The site on thiamine diphosphokinase posed a mixed chemical problem. Its strands and loops presented backbone groups that could accept or donate hydrogen bonds, interspersed with nonpolar and charged side chains, and a nanobody had to complement these well enough to pay for displacing water. All structures and binding outcomes here were computed, and none came from an assay.

Target sequence: MSSSTETLFRYDTPVILVGASPVPISETLSALPANWPVLAADGGANALLDLDRRPAMVIGDMDSARGLPDDLPRLALDGQDDTDLQKCLARIETPLLVGLGFLDGRFDHALAAMHALMVLDHQQPVMLVGTHDVVLRLCGDVTFDAEAGSRVSIWPLGTQDFGPSEGLRWQLDGLQMAPGALIGTSNEATGGPVSIRAGAGQGYAVILPRVAMPRLLEAVTPSAV

Starting nanobody: DVQLVESGGGLVNPGGSLRLSCAASGRTLSDFLTGWFRQAPGKEREFVVAIYEGAVLFDAVSLEGRFTISRDNAKNTVYLQINSLRPEDTAVYYCASVDIAGGRLTTVAEDYDYWGQGTLVTVSS

Predicted structure:
């Protein structure tokens, strides 16, 4: 199989990527900065066009995107074995990728999205926003505010060590998590700053209710304020 | 209807740097995919890097981050900064552009409609 990194895109700003799975697109986009480019993964182009929104680019093999205007910028991707999300994540360099339309509908799509996060070979944050949850993939430390009682799940994307945590009901210090071993579902915020320290490892995701998206976004958006 | 004029080529020592310019006239480059190809003696023309709006197309394997593209919309000009120059970078560098409103983002030379005359970069051996 040829390298998935043959042609890459780099954006200096965060990028929004829209897929085909159910998600409240208009509401989600209105909560994100208007100057972030909105790209479509294959069938996500149809979802955006149905809302009279034009993606800056369509990425994928175009099998599930039908009836697209001829004048949309396109990038065709090779690789019949990779999902659209995985292909896009391999080709887009950005300080933050915010994906919507990848988590809901079919459970196998949600599993494939988590797989795409596991196989990433870069350390930039990736946020996936669904109808019910937000998933934030990280390779290092994070601090974000959360309301007391909020569910905070920590999901390892490989073997991952943790140091002292703050703002969580159950301490992470000294834990080594891994898929098929220890996972950290249903931890709980105590109110105020949540701080997670990541040691050696392959990365992890934090998973919170969708309402937490703005707080997570603040934690990972490059500071230009 | 787009005219491209490259400048900034010349003779440089290994390890040096050079900045190439591609001035466009006729139409603004804001809706165009614009980039650089190069052709070394006896070789086929090869893609270097291109820019479309805020996105940079590149081949991360072949150029090792030594080539940086930028665009100045006020001057309707695209730049190529080449750092850590090596003798194998010796080539004629061409600016090329294509109106993306009806096309694809591409690294294939045949897909670009507008070409400059080229500017020669020679890295002494």

Residues were numbered sequentially along each chain, without an antibody scheme. In the starting model, CDR2 lay along a target strand, with binder Val56 and Phe58 making backbone hydrogen bonds to target Arg10 and Leu8, respectively. In CDR3, binder Leu105 rested against target Phe9 and Met57 and bonded to the backbone of target Arg74. Each candidate was built on the incumbent, the best design up to that point, and compared with it.

## Candidate 1

G54F/A55V/R104W altered both loops. Binder Gly54 had grazed target Arg10 and Tyr11, Ala55 had sat against target Tyr11, and Arg104 had brushed target Arg74 and Ala76. The candidate was predicted to bind worse and was dropped. No reliable pose emerged, so contacts could not explain the loss or assign it to one edit.

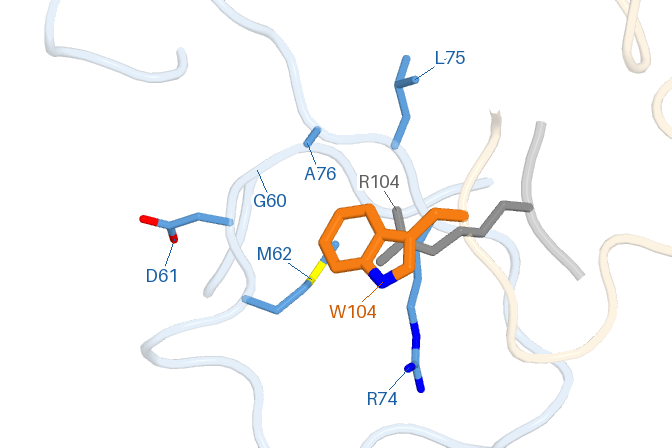
R104W near target Met62, Arg74, Leu75 and Ala76, with the old side chain in gray, the new one in orange and target residues in blue. These views use one predicted model apiece and draw its polar contacts as dashes; the text follows the consensus of the predictions, so the two can differ.

## Candidate 2

In A55K/L57F/G102I, the replaced alanine had contacted target Tyr11, the leucine target Thr7 and Phe9, and the CDR3 glycine, faintly, target Asp70 and Asp71. The combination was expected to hurt, and the starting design stayed. The nanobody docked differently: its Phe57 met target Phe9 and Pro73, its Lys55 just reached that proline, and its Ile102 found no consistent partner. The larger side chains may not have fitted the original arrangement.

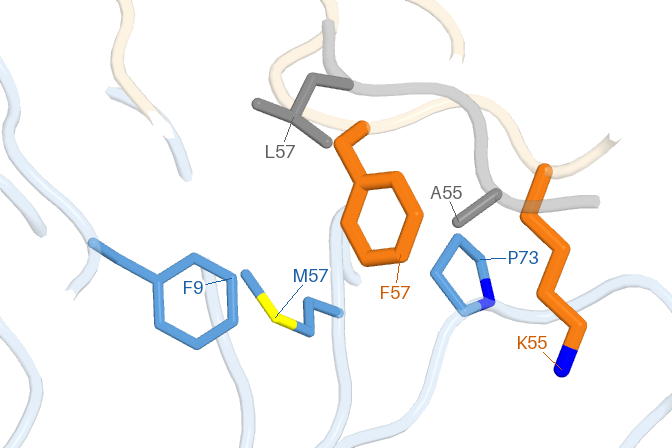
L57F and A55K by target Phe9, Met57 and Pro73, with the two binders superimposed.

## Candidate 3

F58L removed a CDR2 ring that had touched target Leu8, Phe9, Arg10 and Glu93. This candidate was predicted to bind better and became the incumbent. Binder Leu58 kept the backbone bond and the packing with target Leu8 and Arg10, while binder Leu63 replaced Ala60 against target Leu8. A branched aliphatic group perhaps fitted the strand more comfortably than a rigid ring, despite its shorter reach.

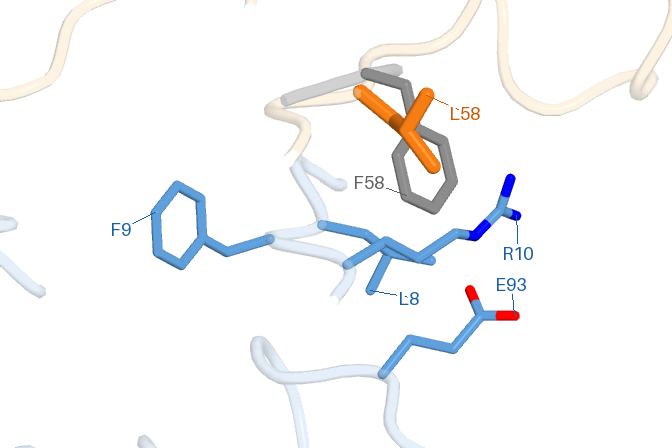
F58L beside target Leu8, Phe9, Arg10 and Glu93.

## Candidate 4

Y52W/A55R/D59Y added bulk along CDR2. Binder Tyr52 had leaned on target Pro73 and Ala55 on target Phe9 and Tyr11, while Asp59 had skimmed target Ser4, Glu6 and Thr7. The set was predicted to be strongly deleterious and was discarded. The complex could not be modelled with confidence, leaving crowding as only a possible cause.

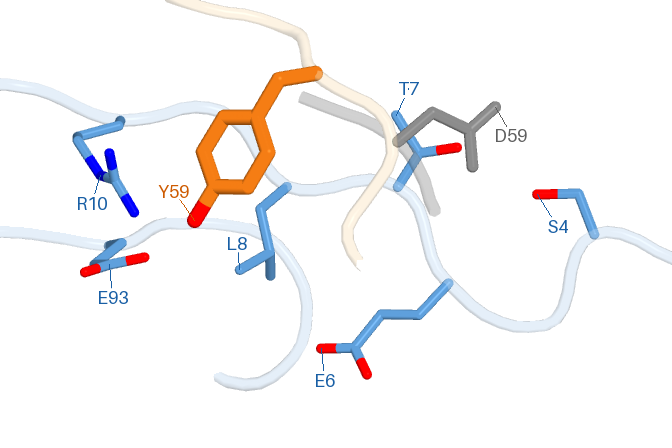
D59Y overlaid on the incumbent's pose, near target Ser4, Glu6, Thr7 and Leu8.

## Candidate 5

A55R alone replaced the binder methyl group lying against target Phe9 and Tyr11. Predicted binding was far worse, so alanine remained. Although no dependable pose was available, a long, charged side chain probably could not be housed so close to those aromatic residues. This edit could have sufficed for the previous loss, though that did not clear its companions.

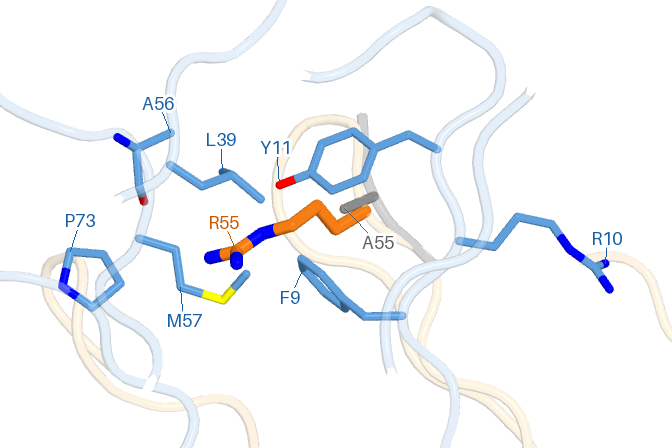
A55R overlaid on the incumbent's pose, among target Phe9, Tyr11, Leu39 and Met57.

## Candidate 6

Y52M exchanged the CDR2 ring resting on target Pro73 for a flexible thioether. The edit was expected to help and was carried forward. Binder Met52 now reached target Phe9. Elsewhere, binder Leu105 gained packing with target Arg74 and binder Thr107 with target Thr7, while binder Leu63 left target Leu8. Methionine's flexibility plausibly let it follow the nonpolar surface and allowed CDR3 to settle closer.

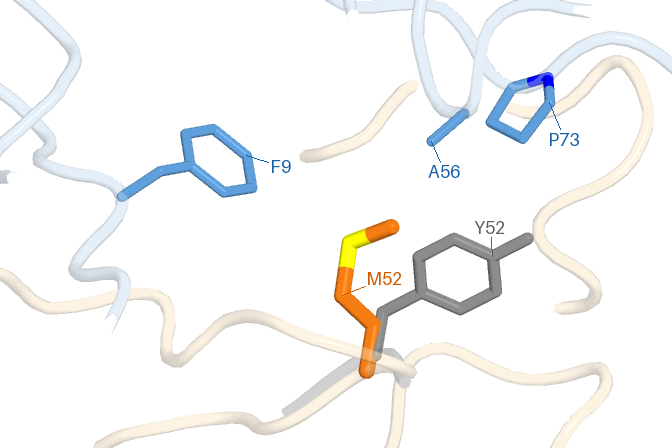
Y52M with target Phe9, Ala56 and Pro73.

## Candidate 7

R104W, now on its own, replaced the CDR3 arginine that had only brushed target Arg74 and Ala76. It was predicted to bind far worse and was rejected. Yet the tryptophan spread across target Met62, Ala65, Arg74, Leu75 and Ala76, and binder Leu63 returned to target Leu8. These contacts did not explain the result, a reminder that more packing need not mean a better design.

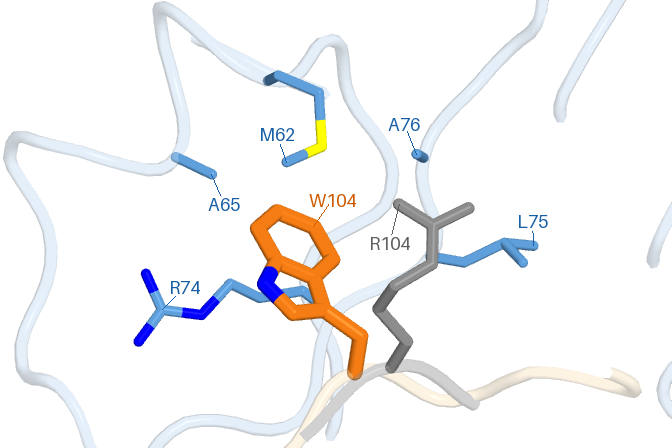
R104W with target Met62, Ala65, Arg74, Leu75 and Ala76.

## Candidate 8

L58A shortened the binder side chain that spanned target Leu8 and Arg10. The edit was predicted to be deleterious, and leucine was kept. Alanine preserved the backbone bond but gave up the packing, and binder Thr107 lost touch with target Thr7. The position apparently needed some nonpolar bulk in addition to its hydrogen bonding.

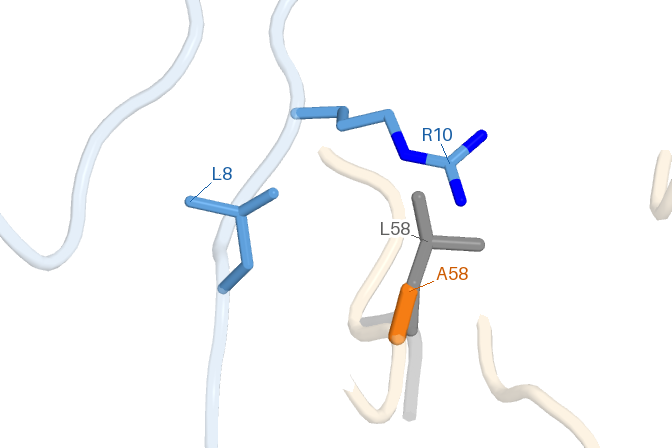
L58A next to target Leu8 and Arg10.

## Candidate 9

V56F/D59F/I100W introduced aromatic rings in both loops. Binder Val56 had bonded to the backbone of target Arg10, Asp59 had lightly touched target Glu6 and Thr7, and Ile100 had pressed on target Pro73. Together the edits were expected to hurt greatly, and the incumbent stood. Without a trustworthy pose, the cause remained unresolved.

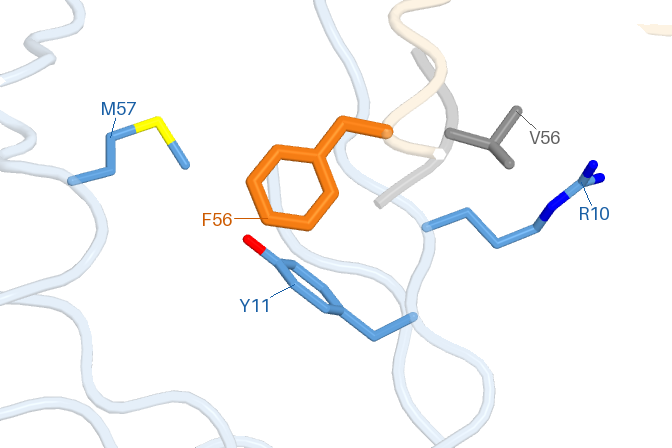
V56F near target Arg10, Tyr11 and Met57.

## Candidate 10

L58P replaced the binder leucine that contacted target Leu8 and Arg10 and paired with the backbone of the former. The candidate was predicted to bind much worse and was set aside. It gave no credible docking. Proline lacks an amide hydrogen and restricts the backbone, so it probably disrupted the strand pairing that alanine had preserved.

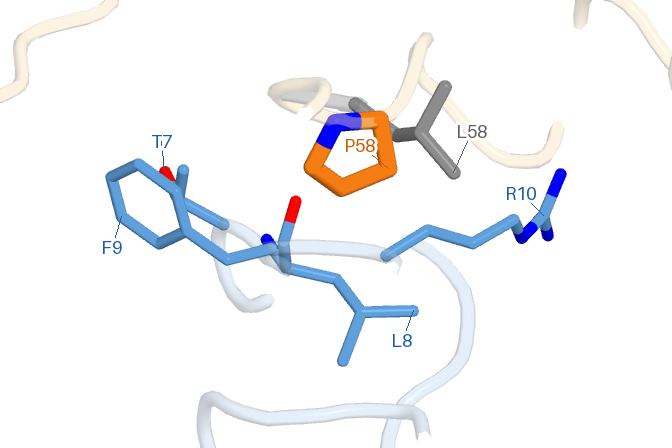
L58P overlaid on the incumbent's pose, along target Thr7 to Arg10.

## Candidate 11

V56I/I100L/T107L edited the binder valine bonded to target Arg10, the isoleucine on target Pro73 and the threonine on target Thr7. The set was predicted to be beneficial and became the incumbent. Binder Ile56 retained the backbone bond, Leu100 only grazed target Asp71, Leu72 and Pro73, and Leu107 covered target Ser3 as well as Thr7. Binder Ala60, in the framework, gained a backbone bond to target Glu6. Longer backbone pairing and wider packing may both have contributed, but no edit was isolated.

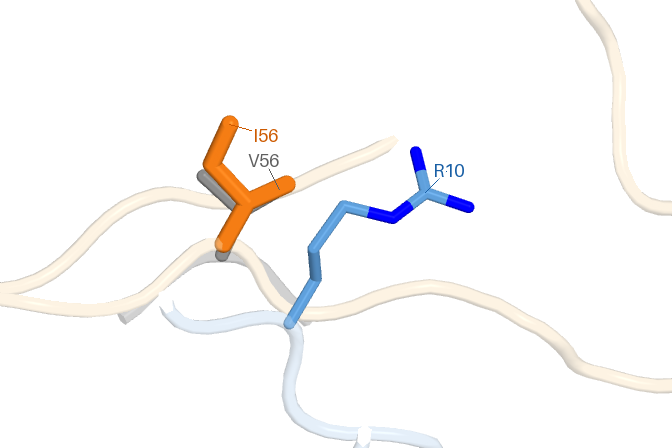
V56I beside target Arg10.

## Candidate 12

L57T put a shorter, polar residue where the CDR2 leucine had lain against target Thr7 and Phe9. It was expected to hurt severely and was not adopted. The nanobody could no longer be placed reliably. Threonine likely covered the target phenylalanine poorly and brought a hydroxyl into nonpolar surroundings.

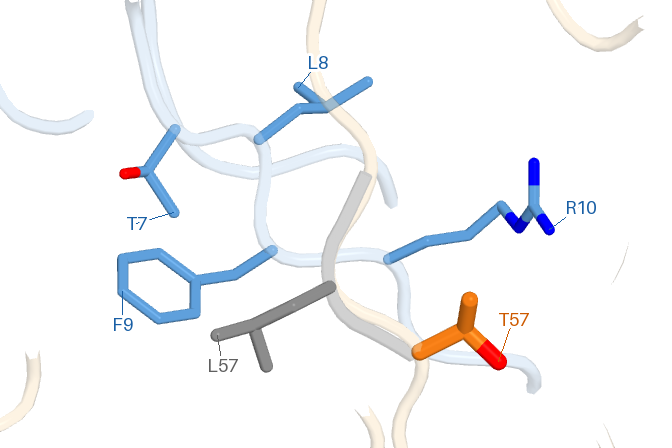
L57T along target Thr7, Leu8, Phe9 and Arg10.

## Candidate 13

L57F/L58F/L105V replaced binder leucines in both loops. Leu57 had contacted target Thr7 and Phe9, Leu58 target Leu8 and Arg10, and Leu105 target Phe9, Met57, Pro73 and Arg74. The candidate was predicted to bind far worse, so the leucines stayed. Both new rings touched target Phe9, while binder Val105 lost it and picked up target Leu75. Binder Met52 also left that phenylalanine, and the backbone bonds from binder Ala60 to target Glu6 and binder Gly102 to target Asp71 disappeared. Repacking around target Phe9 may have displaced both loops.

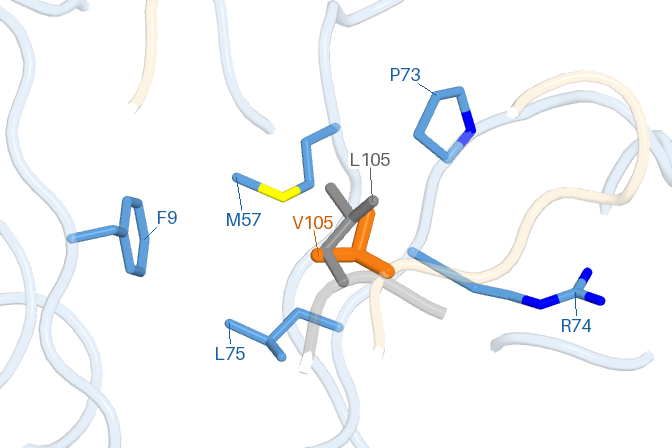
L105V among target Phe9, Met57, Pro73, Arg74 and Leu75.

## Candidate 14

G103D/T106H/L107T lay within CDR3. Binder Gly103 had bonded to the backbone of target Arg74, Thr106 had scarcely reached target Thr7, and Leu107 had covered target Ser3 and Thr7. The edits were predicted to be highly deleterious and were dropped. Binder Asp103 lost the backbone bond, His106 had no stable contact, and Thr107 kept only target Thr7. Binder Met52, Ala60 and Gly102 lost the same interactions as in the previous candidate. The loop may have needed glycine's conformational freedom, although this was not tested separately.

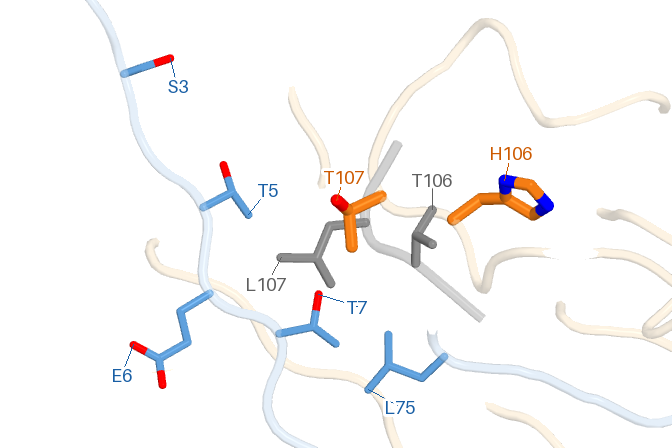
L107T and T106H near target Ser3, Glu6, Thr7 and Leu75.

## Candidate 15

In G54Q/I56F/V108F, the old glycine had skimmed target Arg10 to Asp12, the isoleucine had bonded to target Arg10, and the CDR3 valine had grazed target Ser3. Predicted binding was much worse, leaving the incumbent unchanged. Binder Gln54 reached target Pro37, Phe56 added packing to its bond with target Arg10, and Phe108 had no lasting partner. Binder Met52 lost target Phe9 and binder Gly102 lost its bond to target Asp71, suggesting that local gains came at the expense of the overall fit.

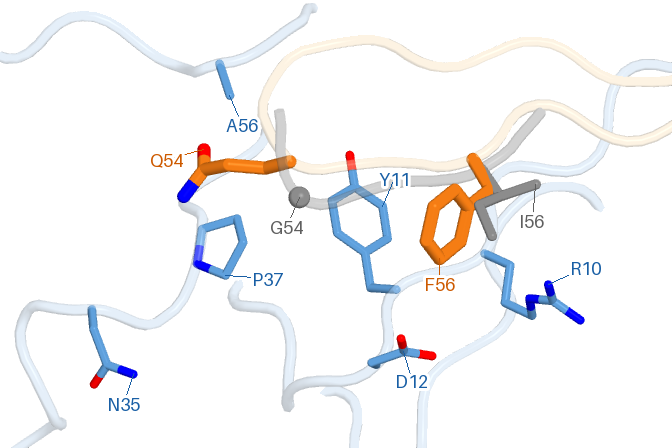
I56F and G54Q near target Arg10, Tyr11, Asp12 and Pro37.

## The resulting design

Candidate 11 was the best overall. It carried Y52M/V56I/F58L/I100L/T107L, had a confidently modelled interface, and was predicted to bind far better than the start.

Final nanobody: DVQLVESGGGLVNPGGSLRLSCAASGRTLSDFLTGWFRQAPGKEREFVVAIMEGAILLDAVSLEGRFTISRDNAKNTVYLQINSLRPEDTAVYYCASVDLAGGRLTLVAEDYDYWGQGTLVTVSS

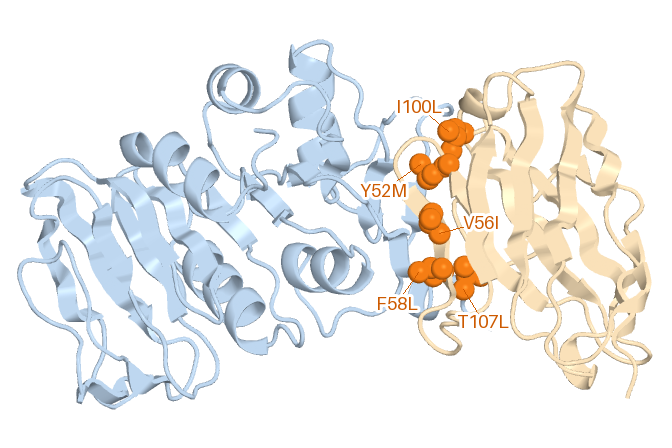
The final complex, with the target in pale blue, the binder in pale orange and side chains that differ from the start as orange spheres.

The predictions favored backbone pairing on either side of a nonpolar patch. Binder Ile56, Leu58 and Ala60 paired with target Arg10, Leu8 and Glu6, while binder Gly102 bonded to target Asp71, and binder Gly103 and Leu105 to target Arg74. Between them, binder Met52, Leu57 and Leu105 gathered around target Phe9.

On the binder, single edits supported flexible methionine at 52, small alanine at 55, and leucine at 57 and 58. Combined edits gave less direct support for aliphatic residues at 56, 100, 105 and 107 and glycine at 102 and 103. The predictions argued against a long, charged residue at 55, threonine at 57, alanine or proline at 58, and tryptophan in place of Arg104. Every candidate that introduced an aromatic ring was predicted to bind worse, so moderate nonpolar side chains that preserved the backbone pairing were the favored choice.